The site on this target, a HEPN domain-containing protein from Rhodobacterales, posed a problem of mixed chemistry. Its largely helical surface placed leucine, valine, isoleucine and aromatic side chains among lysines and glutamates. A binder had to cover the nonpolar groups while leaving the neighboring charges either a partner or access to water.

Target sequence: MALNRELLAAHAAKDGAKIAHIYKQAGENALEAGQVDTACFYFTHAYVFALESNCEELGQIHAILKKYGREE

Starting nanobody: QVKLEESGGGLVQAGGSLRLSCAASGSVSSILLMGWFRQAPGKEREFVADIIWRRGITYYADSVKGRFTIYRDNYKNTVYLQMNSLKPEDTAVYYCNAVESGSLTEYWGQGTQVTVSS

A model of the two together, with the target as the first chain:
């Protein structure tokens, strides 16, 4: 799947919080499609960028990954 | 703000069944996930099952697969947990949980006690 233009722009701007948000939205979209493995892939990326940016959503992303057995 | 109200807990003998209910009210338009966690005395809260609200797709902890079924009522913003073949190790307080789309904010009910006697 090709990265959307918004994600490319966020990477170019080195805006980690926005990158985390975009990956989080991709994770939610994959969940809505019933694709839990794909969702967790995106949420893991969101988690990494949220950690680096100290985003407010960090705990919530972690909780989803833990629920589905992808984080401790 | 979402409020969650659980019901259906109680005392049941091993091998028996119970059905838990959780009704969501308030700002319910953006619920992504609803489901159940449980916590036995002295243990950490653990995931039981959830449902992806819009599609009805379910996910279960390994310990309950084949015995528990989660399902929803589209009209009432209500999720149910049918618990069959209950075992003493299923004894816990069961908490309803909802996750909001976008923010991923979690909402929790107050819990309902399930006690499975030998």
């Amino acid at each position: 799947m090709a990265l959307n233009r918004e994600l490319l722009a966020a990477h170019a701007a080195k805006d980690g919080a926005k990158i985390a948000h975009i990956y989080k939205q991709a994770g939610e979209n994959a969940l809505e499609a019933g694709q839990v493995d794909t969702a967790c892939f995106y949420f893991t990326h969101a988690y990494v960028f949220a950690l680096e940016s100290n985003c407010e959503e960090l705990g919530q992303i972690h909780a989803i990954l833990k629920k589905y057995g992808r984080e401790e | 703000q979402v409020k969650l109200e659980e019901s259906g807990g109680g005392l049941v003998q091993a091998g028996g069944s119970l059905r838990l209910s959780c009704a969501a009210s308030g700002s319910v338009s953006s619920i992504l996930l609803m489901g159940w966690f449980r916590q036995a005395p002295g243990k950490e809260r653990e995931f039981v099952a959830d449902i992806i609200w819009r599609r009805g797709i379910t996910y279960y902890a390994d310990s309950v697969k084949g015995r528990f079924t989660i399902y929803r009522d589209n009209y009432k913003n209500t999720v149910y947990l049918q618990m069959n073949s209950l075992k003493p190790e299923d004894t816990a307080v069961y908490y309803c949980n909802a996750v909001e789309s976008g923010s991923l904010t979690e909402y929790w009910g107050q819990g309902t006690q399930v006690t499975v006697s030998s």

All structures and effects on binding described here were computed, and none was measured in a laboratory. Residues are numbered sequentially along each chain, without an antibody numbering scheme. Every edit was made in the binder, and each mutant was built from and compared with the running best.

## Mutant 1: S101R and T105Q

Both edits lay in CDR3, where S101 hydrogen-bonded to target E28 and T105 grazed target Q60. The mutant outperformed the starting design in silico and became the running best.

R101 formed a salt bridge with target E32, while Q105 remained in marginal contact with target Q60. The new charge pair was a plausible source of the gain, although neither edit was tested alone.

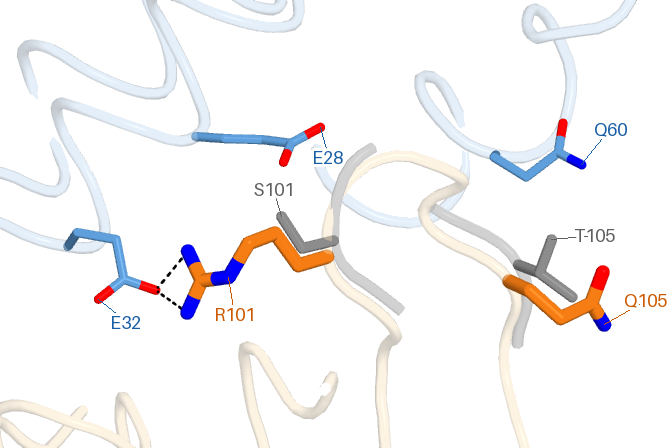
S101R and T105Q beside target E28, E32 and Q60, with old side chains in gray, new ones in orange and target residues in blue. Each close-up shows one of several predicted models, with close polar atoms joined by dashes; some don't hold up in repeat predictions, and the text doesn't count them.

## Mutant 2: V99L

V99, in CDR3, only just reached target I64 and K67. Its replacement by leucine was computed to be favorable and was carried forward.

L99 settled against target I64, probably because its extra carbon closed a gap between nonpolar surfaces. Elsewhere, binder D50 and I52 gained packing against target K67 and E32, respectively, while binder R55 lost its hydrogen bond to the backbone of target E32.

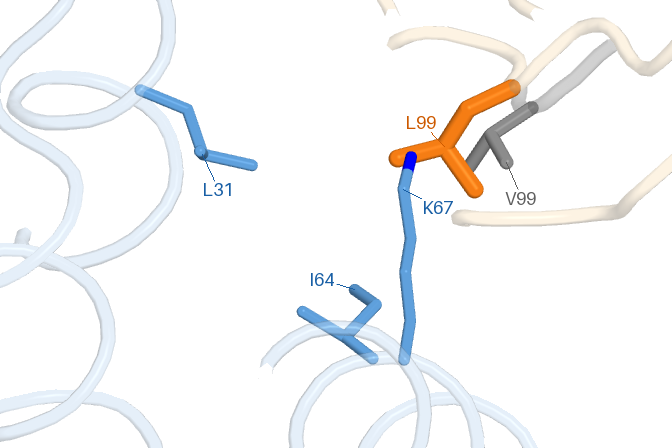
V99L with target L31, I64 and K67.

## Mutant 3: L33K and N97R

L33 in CDR1 rested against target L31, and N97 in CDR3 brushed target K67. The pair of edits was predicted to be severely damaging and was dropped.

The mutant could not be placed reliably on the target. A charge beside a leucine, or an arginine beside a lysine, could each have been costly, but their effects were not separated.

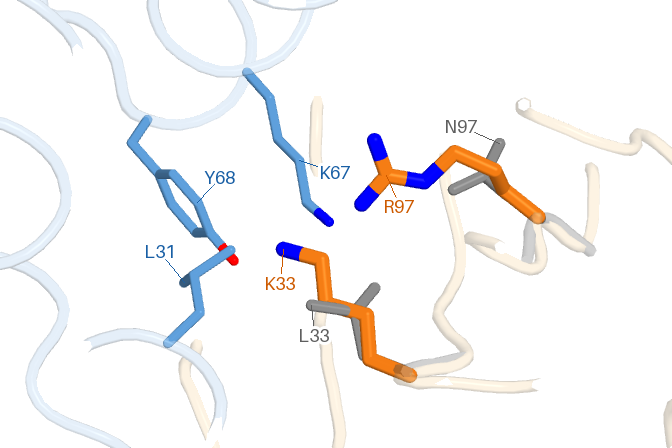
L33K and N97R overlaid on the earlier pose, near target L31, K67 and Y68.

## Mutant 4: D50Y and G102A

D50 in CDR2 lay against target K67 and Y68, making a salt bridge to the first and a hydrogen bond to the second. The backbone of G102 in CDR3 hydrogen-bonded to target K24 and E28. This mutant was far inferior by the score, and the running best stood.

No dependable binding geometry emerged. Tyrosine removed a negative charge and added bulk, while alanine may have crowded or strained a closely fitted backbone. Either could have been responsible.

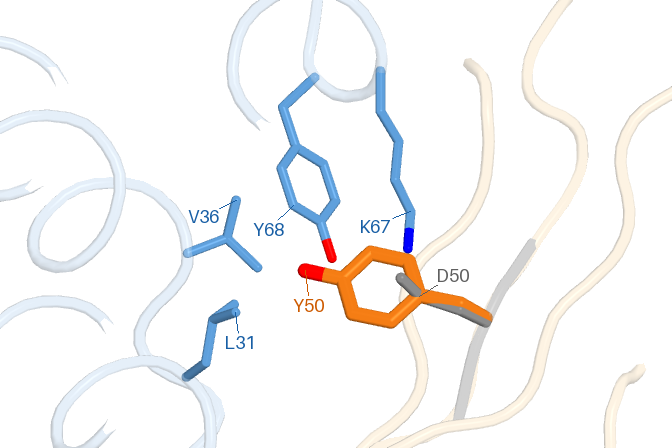
D50Y superimposed on the earlier pose, with target L31, V36, K67 and Y68.

## Mutant 5: Y59R

Y59 in CDR2 leaned on target V36 and Y68. Arginine here was computed to be strongly unfavorable and was not kept.

R59 reached the same two residues, but contacts shifted elsewhere. Target K67 lost packing from binder F47 and D50, gaining a hydrogen bond with binder N97 and a salt bridge with binder E106. Binder E44 also lost its salt bridge to target K66. A flexible, charged chain was probably a poor substitute for an aromatic ring on this nonpolar patch.

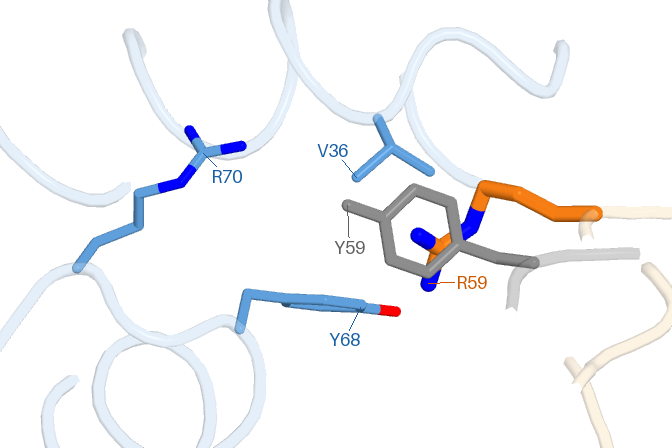
Y59R with target V36, Y68 and R70.

## Mutant 6: I57L and L104M

I57 in CDR2 covered G34 in a target loop, while L104 in CDR3 sat among target K24, F43, Q60 and I64. The mutant underperformed greatly in silico and was set aside.

L57 still met target G34, M104 exchanged target Q60 for E28, and binder F47 gained contact with target Y68. These modest changes did not explain so large a loss.

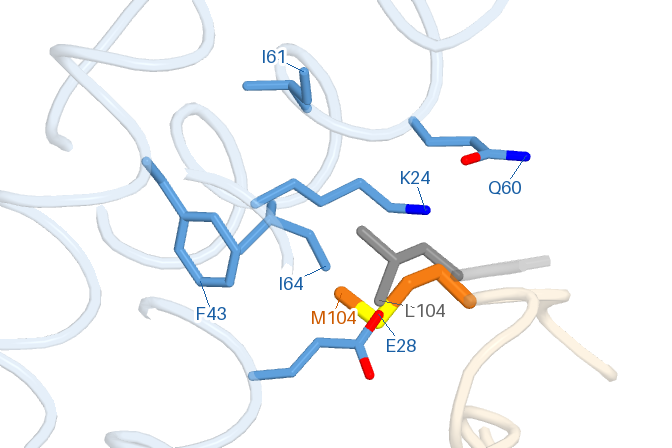
L104M among target K24, E28, F43, Q60, I61 and I64.

## Mutant 7: I57F and E106M

I57 again started against target G34, and E106 in CDR3 made only glancing contact with target A63. The combination was predicted to be advantageous and became the running best.

F57 spanned target A33 and G34, and M106 lay across target A63 and I64. Binder F47 gained packing with target Y68, while binder D50 lost packing with target K67 but kept the salt bridge. Broader nonpolar coverage probably helped, though neither edit could take sole credit.

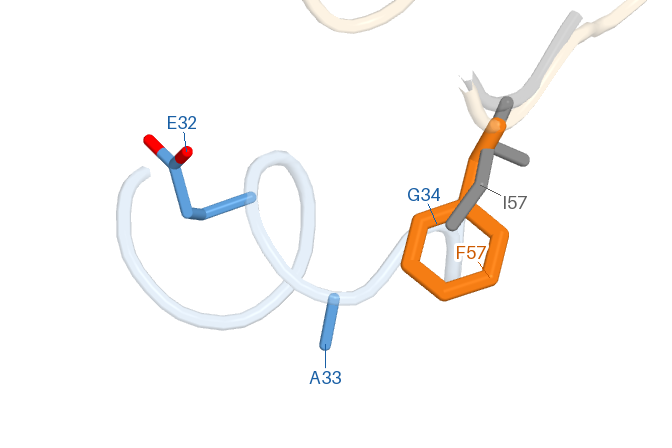
I57F beside target E32, A33 and G34.

## Mutant 8: Y59L and L99F

Y59 contacted target V36 and Y68, and L99 contacted target I64. The two edits were computed to be highly unfavorable and were discarded.

The nanobody adopted a different pose, with L59 against target Y23, F41, Y42 and H45, and F99 against target H11. Shrinking one side chain while enlarging another may have spoiled the original fit, even though both replacements were hydrophobic.

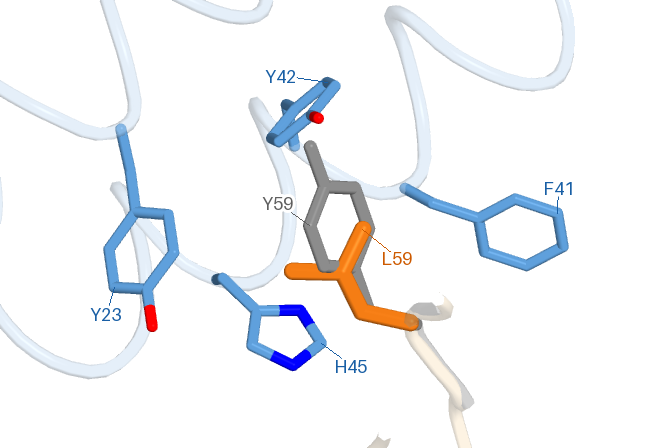
Y59L with target Y23, F41, Y42 and H45, the old binder overlaid on the new pose.

## Mutant 9: R55H

R55 in CDR2 now made only slight contact with target E32. Histidine was predicted to be tolerated, with no clear change, so the running best kept arginine.

H55 pressed against target E32, while binder I52 lost its packing with target L31. The gain and loss may have offset each other.

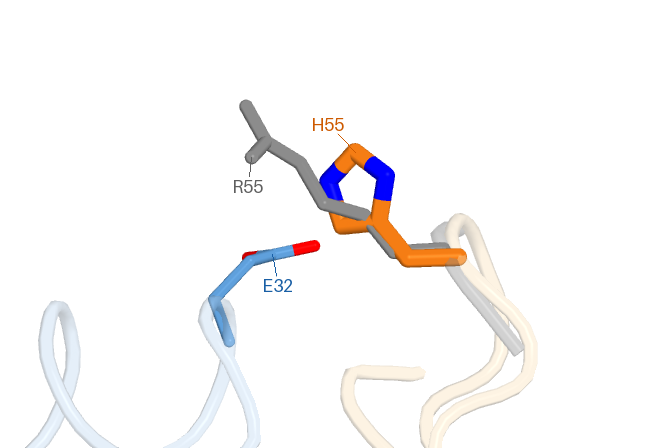
R55H next to target E32.

## Mutant 10: L33F and R55K

L33 by now only skimmed target L31, K67 and Y68, as R55 did target E32. The mutant was far inferior by the score and was not carried forward.

The pose changed, putting F33 against target H45 and F49 and leaving K55 loosely near target R70, E71 and E72. Since position 55 had tolerated histidine, crowding by the ring at position 33 was a reasonable but unproven explanation.

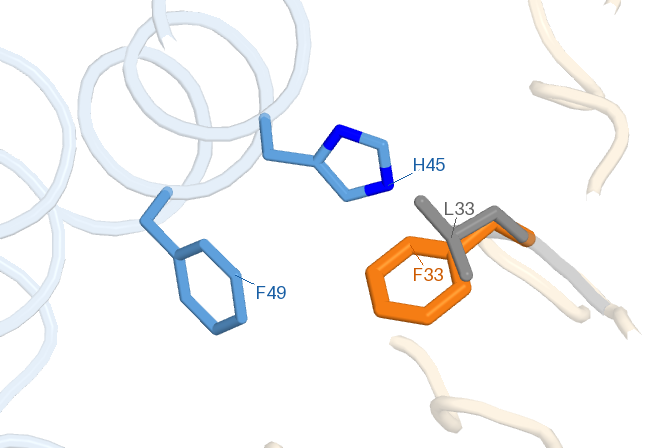
L33F with target H45 and F49, the old binder superimposed on the new pose.

## Mutant 11: L32N and G102E

L32 in CDR1 lay against target L31 and E32, and the G102 backbone hydrogen-bonded to target K24 and E28. Together the edits were predicted to be very damaging, and both were dropped.

The placement of the binder became uncertain. Asparagine gave up nonpolar surface, and glutamate brought bulk and a negative charge near target E28. Either change might have disrupted the interface.

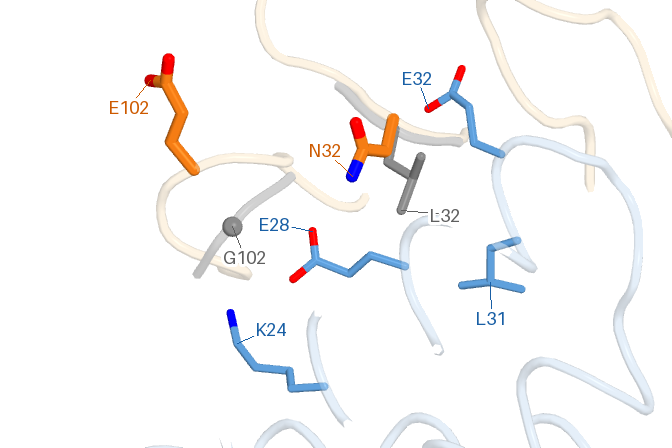
L32N and G102E overlaid on the earlier pose, with target K24, E28, L31 and E32.

## Mutant 12: L104Y

L104 nestled among target K24, E28, Q60 and I64. Tyrosine underperformed it in silico by a wide margin, so leucine stayed.

Y104 kept those neighbors, reached target F43 and hydrogen-bonded to target E28. However, binder G102 lost its backbone bond to that glutamate, and binder L32 and M106 lost packing with target L31 and I64, respectively. The larger ring appeared to gain its contacts at the expense of the surrounding interface.

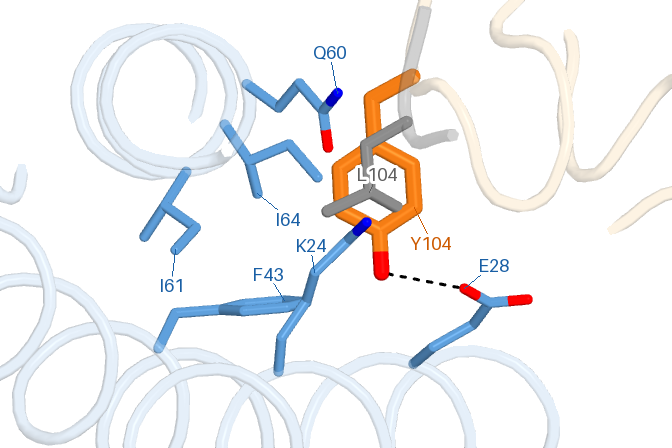
L104Y among target K24, E28, F43, Q60, I61 and I64.

## Mutant 13: I52T and F57I

In CDR2, I52 touched target L31 and E32, and F57 covered target A33 and G34. The mutant was about level by the score, and the running best was retained.

T52 made only faint contact with target L31, E32 and G34, and I57 rested on target G34 alone. Binder L33 gained packing with target L31, perhaps compensating. Neither original side chain seemed essential.

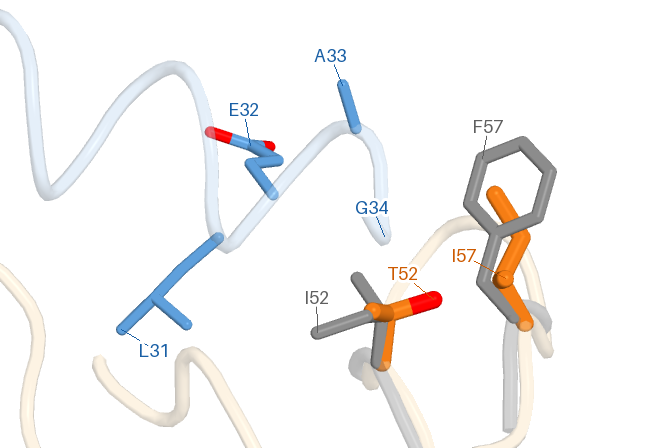
I52T and F57I with target L31, E32, A33 and G34.

## Mutant 14: D50N

D50 paired with the charge of target K67 and both hydrogen-bonded to and rested against target Y68. Asparagine was computed to be sharply unfavorable and was rejected.

No trustworthy pose was obtained. Asparagine is nearly the size of aspartate but is neutral and replaces a hydrogen-bond acceptor with a donor. This single edit therefore suggested that the carboxylate itself mattered.

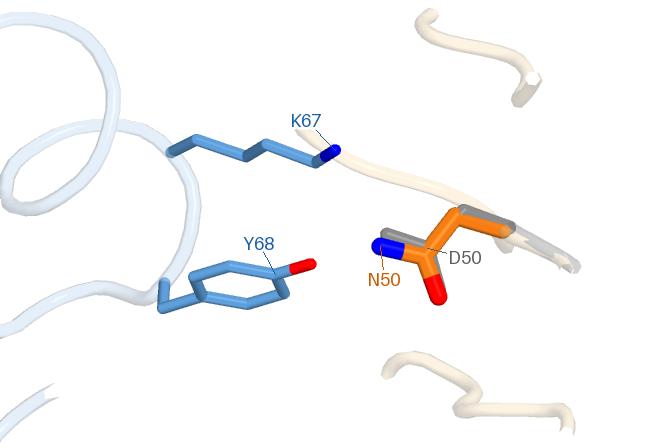
D50N laid over the earlier pose, beside target K67 and Y68.

## Mutant 15: Y59H and L104Y

Y59 lay on target V36 and Y68, and L104 among target K24, E28, Q60 and I64. The combination was predicted to be severely damaging, leaving the running best unchanged.

The modelled complex was too uncertain to assign contacts. L104Y had already fared poorly alone, so this result revealed little about histidine at position 59, beyond its failure to rescue the mutant.

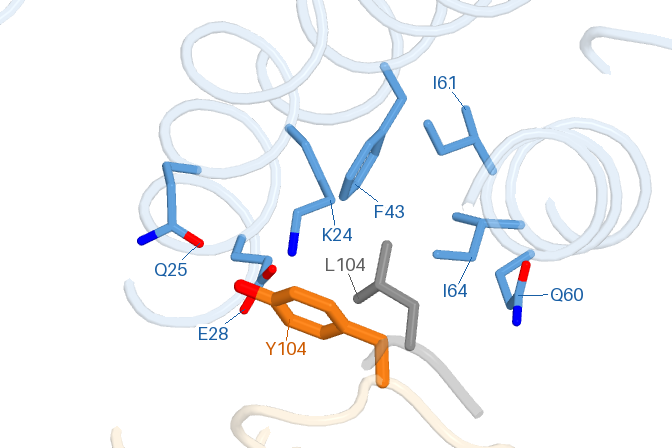
L104Y overlaid on the earlier pose, with target K24, E28, F43, Q60, I61 and I64.

## Mutant 16: R101H

R101 formed a salt bridge with target E32. Histidine performed about equally in silico, and arginine was retained.

H101 lost the bridge and merely grazed target E28. The charge pair thus appeared dispensable, which cautioned against crediting it with the gain in the first mutant.

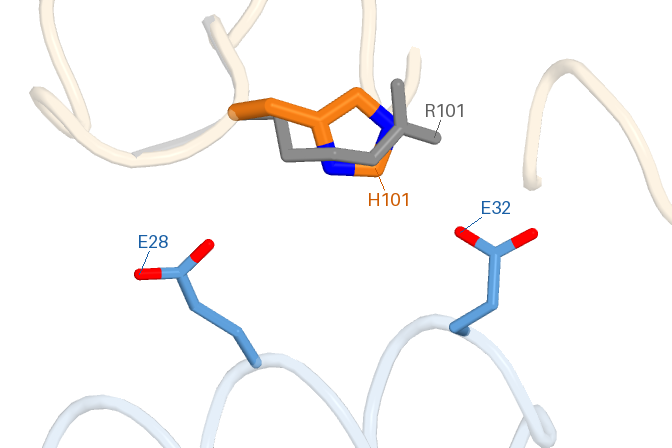
R101H with target E28 and E32.

## Mutant 17: L104K

L104 was surrounded by target K24, E28, Q60 and I64. Lysine was far inferior by the score and was not adopted.

K104 instead lay against target E56 and E57, forming a salt bridge with the former. Binder L32 and R101 gained contact with target E28, and binder L99 with target Q60, but binder F47 lost its packing with target Y68 and binder G102 its bond to target K24. The lysine probably favored an acidic partner over the leucine's niche, distorting the interface.

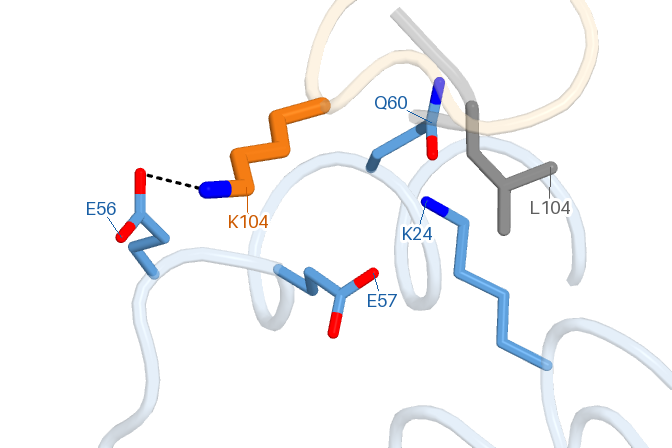
L104K with target K24, E56, E57 and Q60, the old binder laid over the new pose.

## The resulting design

The overall best was mutant 7, which carried S101R, T105Q, V99L, I57F and E106M. It far outperformed the starting nanobody in silico, and its interface was predicted with confidence.

Final sequence: QVKLEESGGGLVQAGGSLRLSCAASGSVSSILLMGWFRQAPGKEREFVADIIWRRGFTYYADSVKGRFTIYRDNYKNTVYLQMNSLKPEDTAVYYCNALERGSLQMYWGQGTQVTVSS

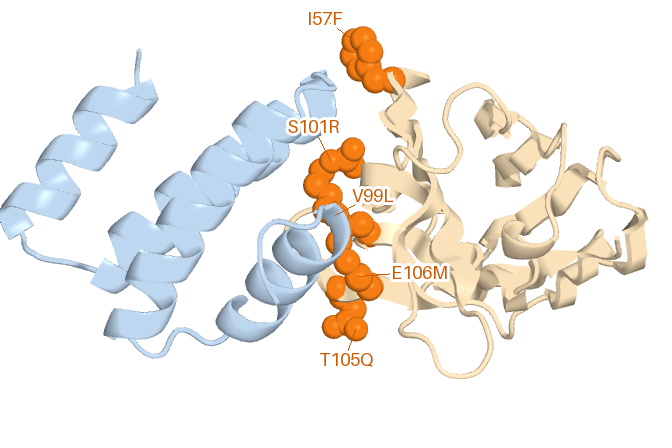
The final complex, with the target in pale blue, the binder in pale orange and side chains that differ from the start as orange spheres.

The predictions favored a few precise polar contacts set within well-fitted nonpolar ones. Single edits gave the clearest support to three binder residues: aspartate at 50 for target K67 and Y68, tyrosine at 59 over target V36 and Y68, and leucine at 104 among target K24, E28, Q60 and I64. Leucine at 99 was preferred to valine against target I64, and phenylalanine at 57 and methionine at 106 were favorable as a pair.

Binder G102, L32, L33 and N97 seemed worth preserving, although they were changed only in double mutants. The binder's framework residues F37 and F47 lay against target K67 and went untested, while its positions 52, 55, 57 and 101 allowed some variation.

The predictions disfavored removing the charge at binder position 50, replacing the ring at 59 with arginine, and placing an aromatic or positively charged side chain at 104, even when the replacement made new contacts of its own.